Biochemist: A glutamate sits at the end of a helix, beside a patch of leucines and valines. That is our site on the ATPase component of the general energizing module of ECF transporters from Staphylococcus aureus.

The target is: MNPDIIVVDEPTAGLDPQSKRQVMRLLKSLQTDENKTIILISHDMNEVARYADEVIVMKEGSIVSQTSPKELFKIKKKLADWHIGLPEIVQLQYDFEQKYQTKLKDIALTEEAFVSLYKEWQHEK

The starting nanobody is: EVQLQASGGGFVQPGGSLRLSCAASGSTSGLRLVGWFRQAPGKEREFVSAIRWRGSSTSYYADSVKGRFTISRDNSKNTVYLQMNSLRAEDTATYYCAPISSYGSGGGFLYWGQGTQVTVSS

This is the structural model for those sequences.
Amino acid sequence: MNPDIIVVDEPTAGLDPQSKRQVMRLLKSLQTDENKTIILISHDMNEVARYADEVIVMKEGSIVSQTSPKELFKIKKKLADWHIGLPEIVQLQYDFEQKYQTKLKDIALTEEAFVSLYKEWQHEK
Amino acid sequence: EVQLQASGGGFVQPGGSLRLSCAASGSTSGLRLVGWFRQAPGKEREFVSAIRWRGSSTSYYADSVKGRFTISRDNSKNTVYLQMNSLRAEDTATYYCAPISSYGSGGGFLYWGQGTQVTVSS
Repeated sequence: MNPDIIVVDEPTAGLDPQSKRQVMRLLKSLQTDENKTIILISHDMNEVARYADEVIVMKEGSIVSQTSPKELFKIKKKLADWHIGLPEIVQLQYDFEQKYQTKLKDIALTEEAFVSLYKEWQHEK
Repeated sequence: EVQLQASGGGFVQPGGSLRLSCAASGSTSGLRLVGWFRQAPGKEREFVSAIRWRGSSTSYYADSVKGRFTISRDNSKNTVYLQMNSLRAEDTATYYCAPISSYGSGGGFLYWGQGTQVTVSS
């Protein structure tokens, strides 16, 4: 019997940045190659942004949010209340938007997505 | 609960070979991926290689060891091996084996256990 669900708890803690990426790609290959569901427990919001399809936020034993990463990182005030930081690329986008008094069409969860949104913004200016 | 124990380290000349063993004891029913990691003094821990514990023996390698290291398993002995060939001074480190993913394992996962020292020196 080959279970459909694999749980991993902080699988990249203590690793250098390149090793974190290698382990996350390895876990993704388990999902895609064997059609497994991966439940990741992590405090690394960069990993959540890059790899998660859905985020469940737990507080005091209860689910307080279950949504996509994009929707999660839009609710900045609630994230602060939950003591959840922003991924680096999302923080970069918000800093960019504040500096240039603008709002990009969507929230970027990866560097590549941010570059695409930035290029669209440039064409409009 | 599964316990992983690394062994087989030693002193070797550059260009030499060593084979490390990672013996699993206790319940392995939840074990999915076993990984080798290494840590040199003053550096962060680095991924080396991984293998699926069950099913296909699909294996993964860090770029720095591809072509030189081979990971394998022997299910009859509940053991994962790391064959290290063409060793270099930069391979000097304490090597650890650990579960990367396991079924049903919750908090407290970050126990690395004892490692095995590999020293490559001319």

How do they meet, numbering each chain sequentially rather than by an antibody scheme?

Structural biologist: That glutamate, target Glu34, forms a salt bridge with binder Arg52 in CDR2. Binder Leu33 in CDR1 rests against target Leu26 and Leu30, and framework Phe47 lies along the same helix. All structures and binding effects here are computed estimates, untested by experiment.

Biochemist: If we swap in Leu33Gly, does the binder hold on any differently?

Structural biologist: Yes, its predicted hold is far weaker. Glycine removes the side chain covering target Leu26 and Leu30, and no reliable binding arrangement emerges, suggesting that this hydrophobic contact anchors the binder.

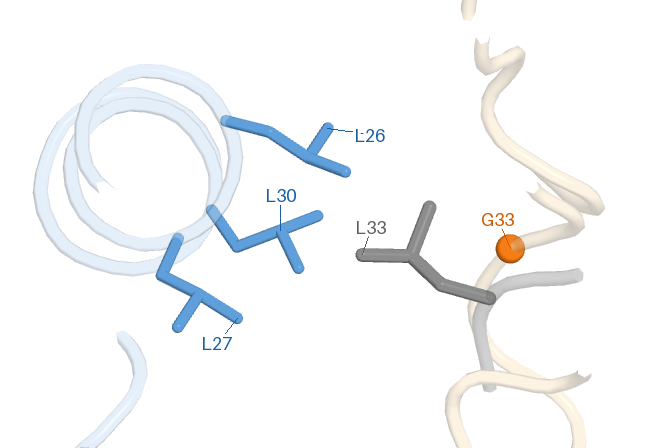
Leu33Gly near target Leu26, Leu27 and Leu30, with the old side chain gray, the new orange and target residues blue. Each close-up shows one of several predicted models, with close polar atoms joined by dashes; only those that persist from model to model count as bonds in the text.

Biochemist: Can you tell me whether Arg52His/Ser101Ala damages the interface?

Structural biologist: No, predicted binding holds, but the starting design stays. Histidine trades the salt bridge to target Glu34 for a hydrogen bond, so the charge seems dispensable. Binder residue 101 only grazes the target either way.

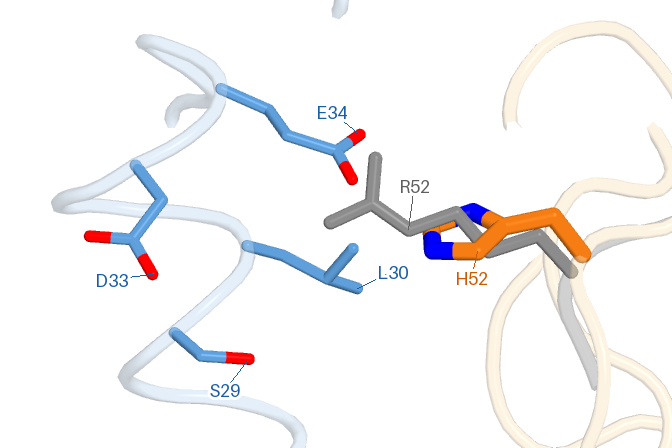
Arg52His near target Asp33 and Glu34.

Biochemist: If Arg52Asn/Ile100Leu were made, would binding suffer?

Structural biologist: No, it is predicted to improve, making this the best design so far. Asparagine hydrogen-bonds to target Glu34, and CDR3 residue 100 shifts from target Leu27 to Val8. Binder Leu33 eases off target Leu26, and binder Tyr60 loses its hydrogen bond to target Ser29. Neither mutation can be credited alone.

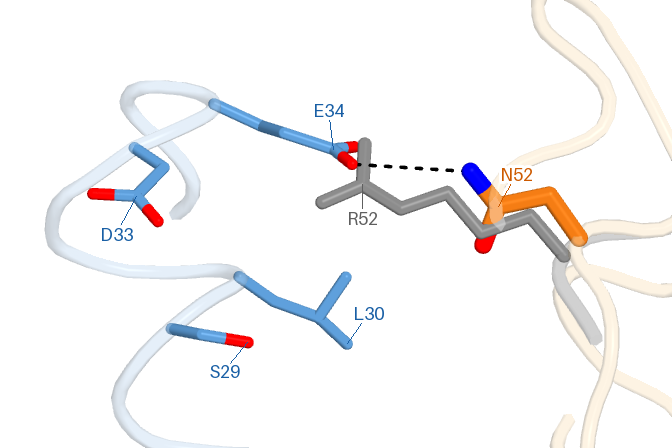
Arg52Asn near target Ser29, Asp33 and Glu34.

Biochemist: What happens when that design carries Leu100Pro/Gly104Ala?

Structural biologist: Modelled binding deteriorates sharply, with no dependable placement on the target. Binder Leu100 had leaned on target Val8, whereas Gly104 had no lasting contact. Both mutations restrict the backbone and may distort CDR3.

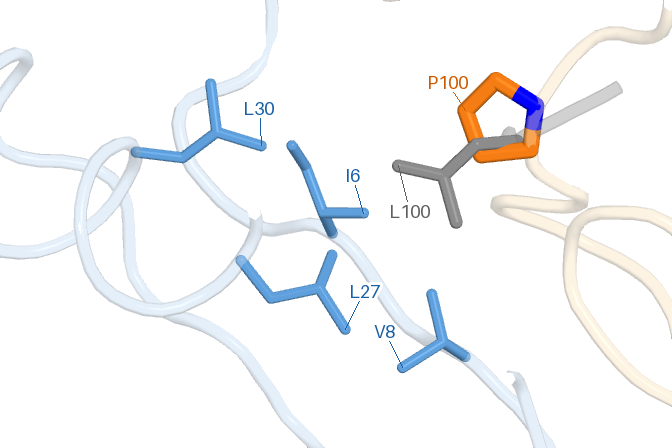
Leu100Pro near target Ile6, Val8 and Leu27.

Biochemist: Does Leu33Gly change the hold in this newer background?

Structural biologist: Yes, the predicted hold is again far weaker, and the complex is uncertain. Here binder Leu33 only brushes target Leu26 and Leu30, so light contact may understate its role in filling space or supporting CDR1.

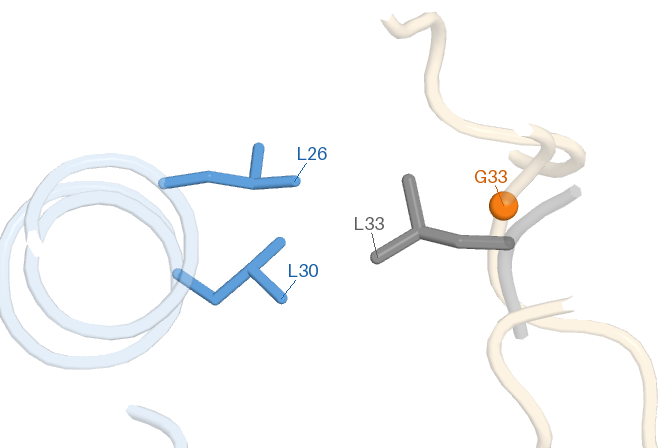
Leu33Gly near target Leu26 and Leu30.

Biochemist: Does Leu100Tyr/Gly108Leu damage the interface?

Structural biologist: Yes, computed binding suffers greatly. Tyrosine lies against target Pro11 instead of Val8, while binder Leu108 offers little contact. Binder Phe109 and Leu110 lose their packing against target Val23 and Glu10, respectively, suggesting that the added bulk displaces CDR3.

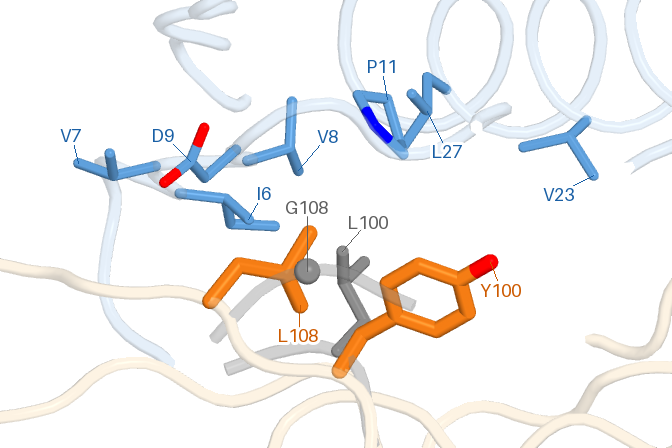
Leu100Tyr/Gly108Leu near target Val8, Asp9 and Pro11.

Biochemist: Would binding suffer with Leu33Asn/Leu100Tyr?

Structural biologist: Yes, severely in the prediction, which finds no convincing complex. The two leucines had met target Leu26, Leu30 and Val8, a greasy surface that may suit neither a polar amide nor a large phenol.

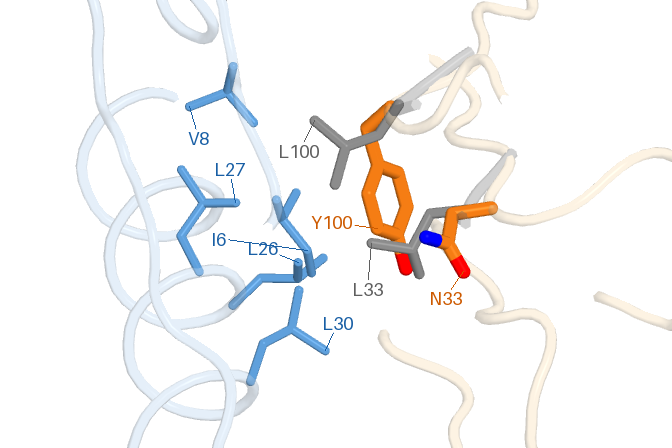
Leu33Asn/Leu100Tyr laid onto the earlier design's pose, near target Val8, Leu26 and Leu30.

Biochemist: What happens with Leu100Tyr/Ser102Tyr?

Structural biologist: Predicted binding falls steeply. Binder Tyr100 keeps target Val8 and adds Ile6, and binder Tyr102 reaches target Pro3. However, binder Arg32 loses its packing against target Ile6, as does Leu110 against target Glu10. The rings may gain contacts at their neighbors' expense.

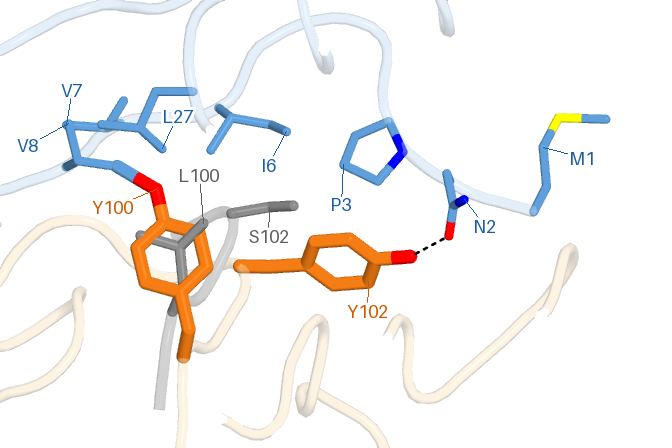
Leu100Tyr/Ser102Tyr near target Pro3, Ile6 and Val8.

Biochemist: If we swap in Ser102Ala/Phe109Val, is the hold any different?

Structural biologist: Yes, it is predicted to weaken. Valine no longer reaches target Val23, and binder Asn52 and Leu100 lose their contacts with target Glu34 and Val8. New contacts with target Leu15 and the Val7 backbone apparently do not compensate.

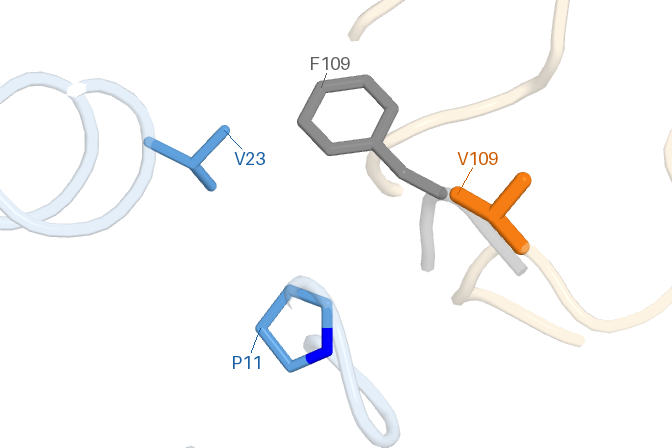
Phe109Val near target Pro11 and Val23.

Biochemist: Can you tell whether Arg32Tyr/Gly104Leu harms the interface?

Structural biologist: No, modelled binding stays level, and the pair is not kept. Tyrosine gives up arginine's salt bridge to target Asp4, but removes a like-charge pairing with target Lys36, packs more broadly and hydrogen-bonds to target Glu34. These effects may cancel. Binder Leu104 merely skims target Asp9.

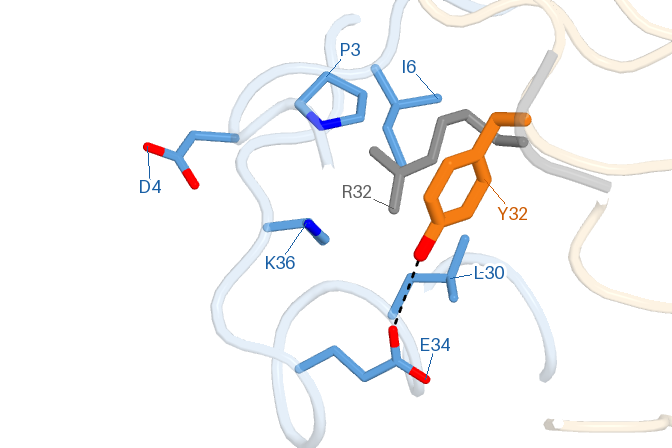
Arg32Tyr near target Asp4, Glu34 and Lys36.

Biochemist: If Ser101Asn were made, would binding suffer?

Structural biologist: No, predicted binding improves, and this becomes the best design so far. Like serine, asparagine only grazes the target strand around Ile6 and Val7, so the benefit may be indirect. Binder Leu33 now settles against target Leu30 and binder Tyr60 hydrogen-bonds to target Glu34, although binder Leu110 loses its packing against target Glu10.

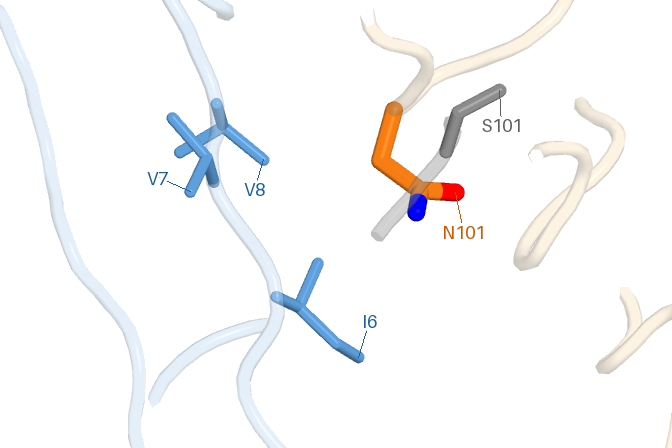
Ser101Asn near target Ile6, Val7 and Val8.

Biochemist: What happens when we add Leu33Trp/Gly107Arg?

Structural biologist: Expected binding drops sharply, and the binder has no well-defined position. Tryptophan may be too large for leucine's place against target Leu30. Arginine could also disturb CDR3, where glycine had brushed target Asp9 and Glu10.

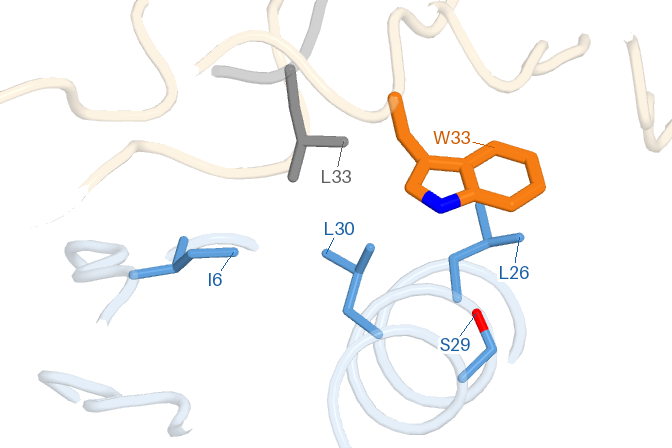
Leu33Trp near target Leu26, Ser29 and Leu30.

Biochemist: Does the binder hold on differently with Thr58Lys/Phe109Asn?

Structural biologist: Yes, it is predicted to hold better, giving a new best design so far. Binder residue 58 exchanges threonine's contacts with target Glu34 for a salt bridge to target Asp33. Binder residue 109 makes only glancing contact before and after. Lysine plausibly suits this acidic helix end, but this step does not separate the mutations.

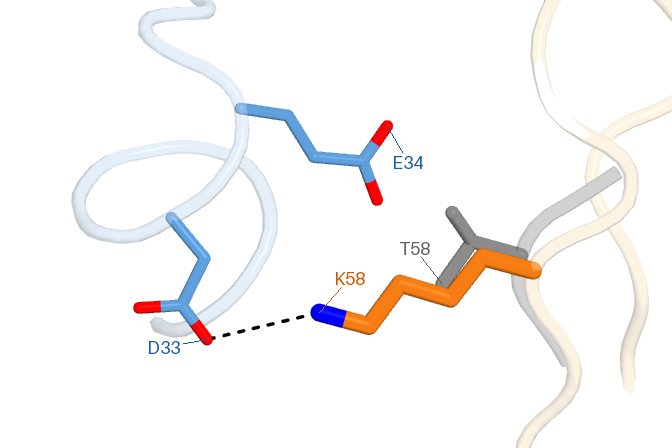
Thr58Lys near target Asp33 and Glu34.

Biochemist: Does Leu33Phe/Tyr103Val damage that interface?

Structural biologist: Yes, predicted binding suffers greatly. Phenylalanine still meets target Leu30, while binder Val103 gains target Val7 and binder Lys58 gains a salt bridge to target Glu34. Yet binder Arg32 loses its hydrogen bond to the target Ile5 backbone, and binder Phe47 comes off target Leu26, perhaps because the larger ring shifts the fit.

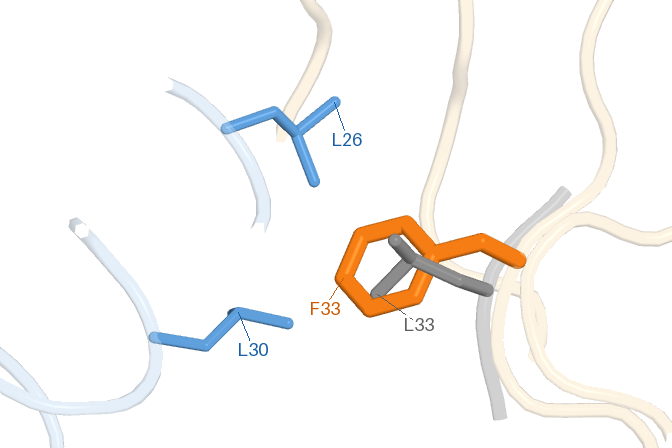
Leu33Phe near target Leu26 and Leu30.

Biochemist: Would binding suffer with Leu33Trp/Asn109Tyr?

Structural biologist: Yes, computed binding is far poorer, with no trustworthy complex. Binder Asn109 had hardly touched target Asp9, so crowding by tryptophan near target Leu30 is the likelier cause, though it is not isolated.

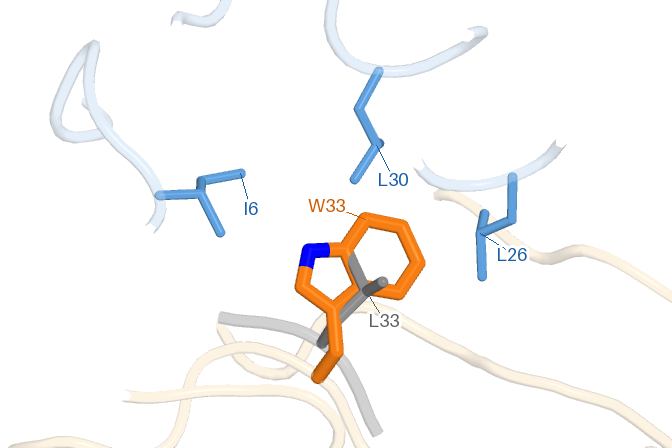
Leu33Trp near target Ile6, Leu26 and Leu30.

Biochemist: What happens when the binder carries Leu33Pro/Ser102Glu?

Structural biologist: Predicted binding deteriorates greatly. Proline still contacts target Leu30, but glutamate loses serine's backbone pairing with target Val7 and its hydrogen bond to the target Asp9 backbone. Repulsion from that aspartate may contribute, as may strain from proline.

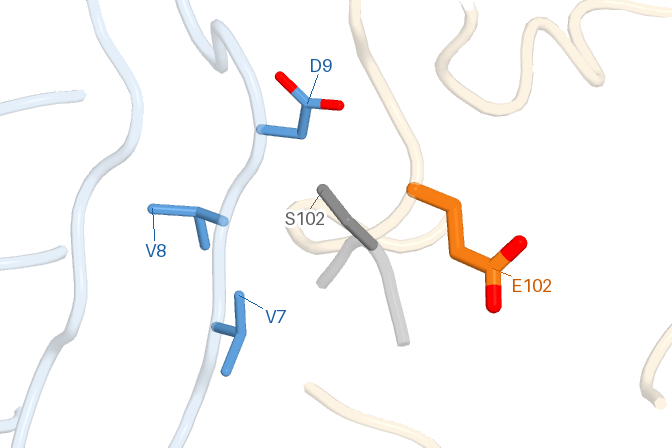
Ser102Glu near target Val7, Val8 and Asp9.

Biochemist: Which design is best overall?

Structural biologist: The one carrying Arg52Asn/Thr58Lys/Ile100Leu/Ser101Asn/Phe109Asn. It is predicted to bind far better than the start, with a confidently modelled interface.

Its sequence is: EVQLQASGGGFVQPGGSLRLSCAASGSTSGLRLVGWFRQAPGKEREFVSAINWRGSSKSYYADSVKGRFTISRDNSKNTVYLQMNSLRAEDTATYYCAPLNSYGSGGGNLYWGQGTQVTVSS

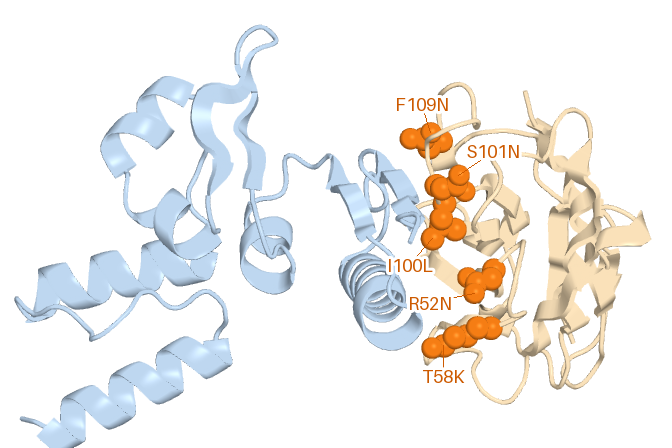
The final complex, with the target pale blue, the binder pale orange and side chains that differ from the start as orange spheres.

Biochemist: So what does this target want from a binder?

Structural biologist: The predictions favor a closely fitted hydrophobic center with polar edges. Binder Leu33 covers target Leu30, while framework Phe37, Phe47 and Tyr60 cover target Leu15, Val23 and Leu26. Binder Arg45 and the small Ser102 pair with the target backbone. At the acidic helix end, the favored binder has a neutral hydrogen-bonding residue at 52 and lysine at 58, facing target Glu34 and Asp33. In CDR3, it has leucine at 100 and asparagine at 101.

The predictions argue most directly against glycine at binder position 33. They also disfavor aromatics, asparagine or proline there, proline or tyrosine at 100, and replacing Ser102, though those mutations all come paired with others.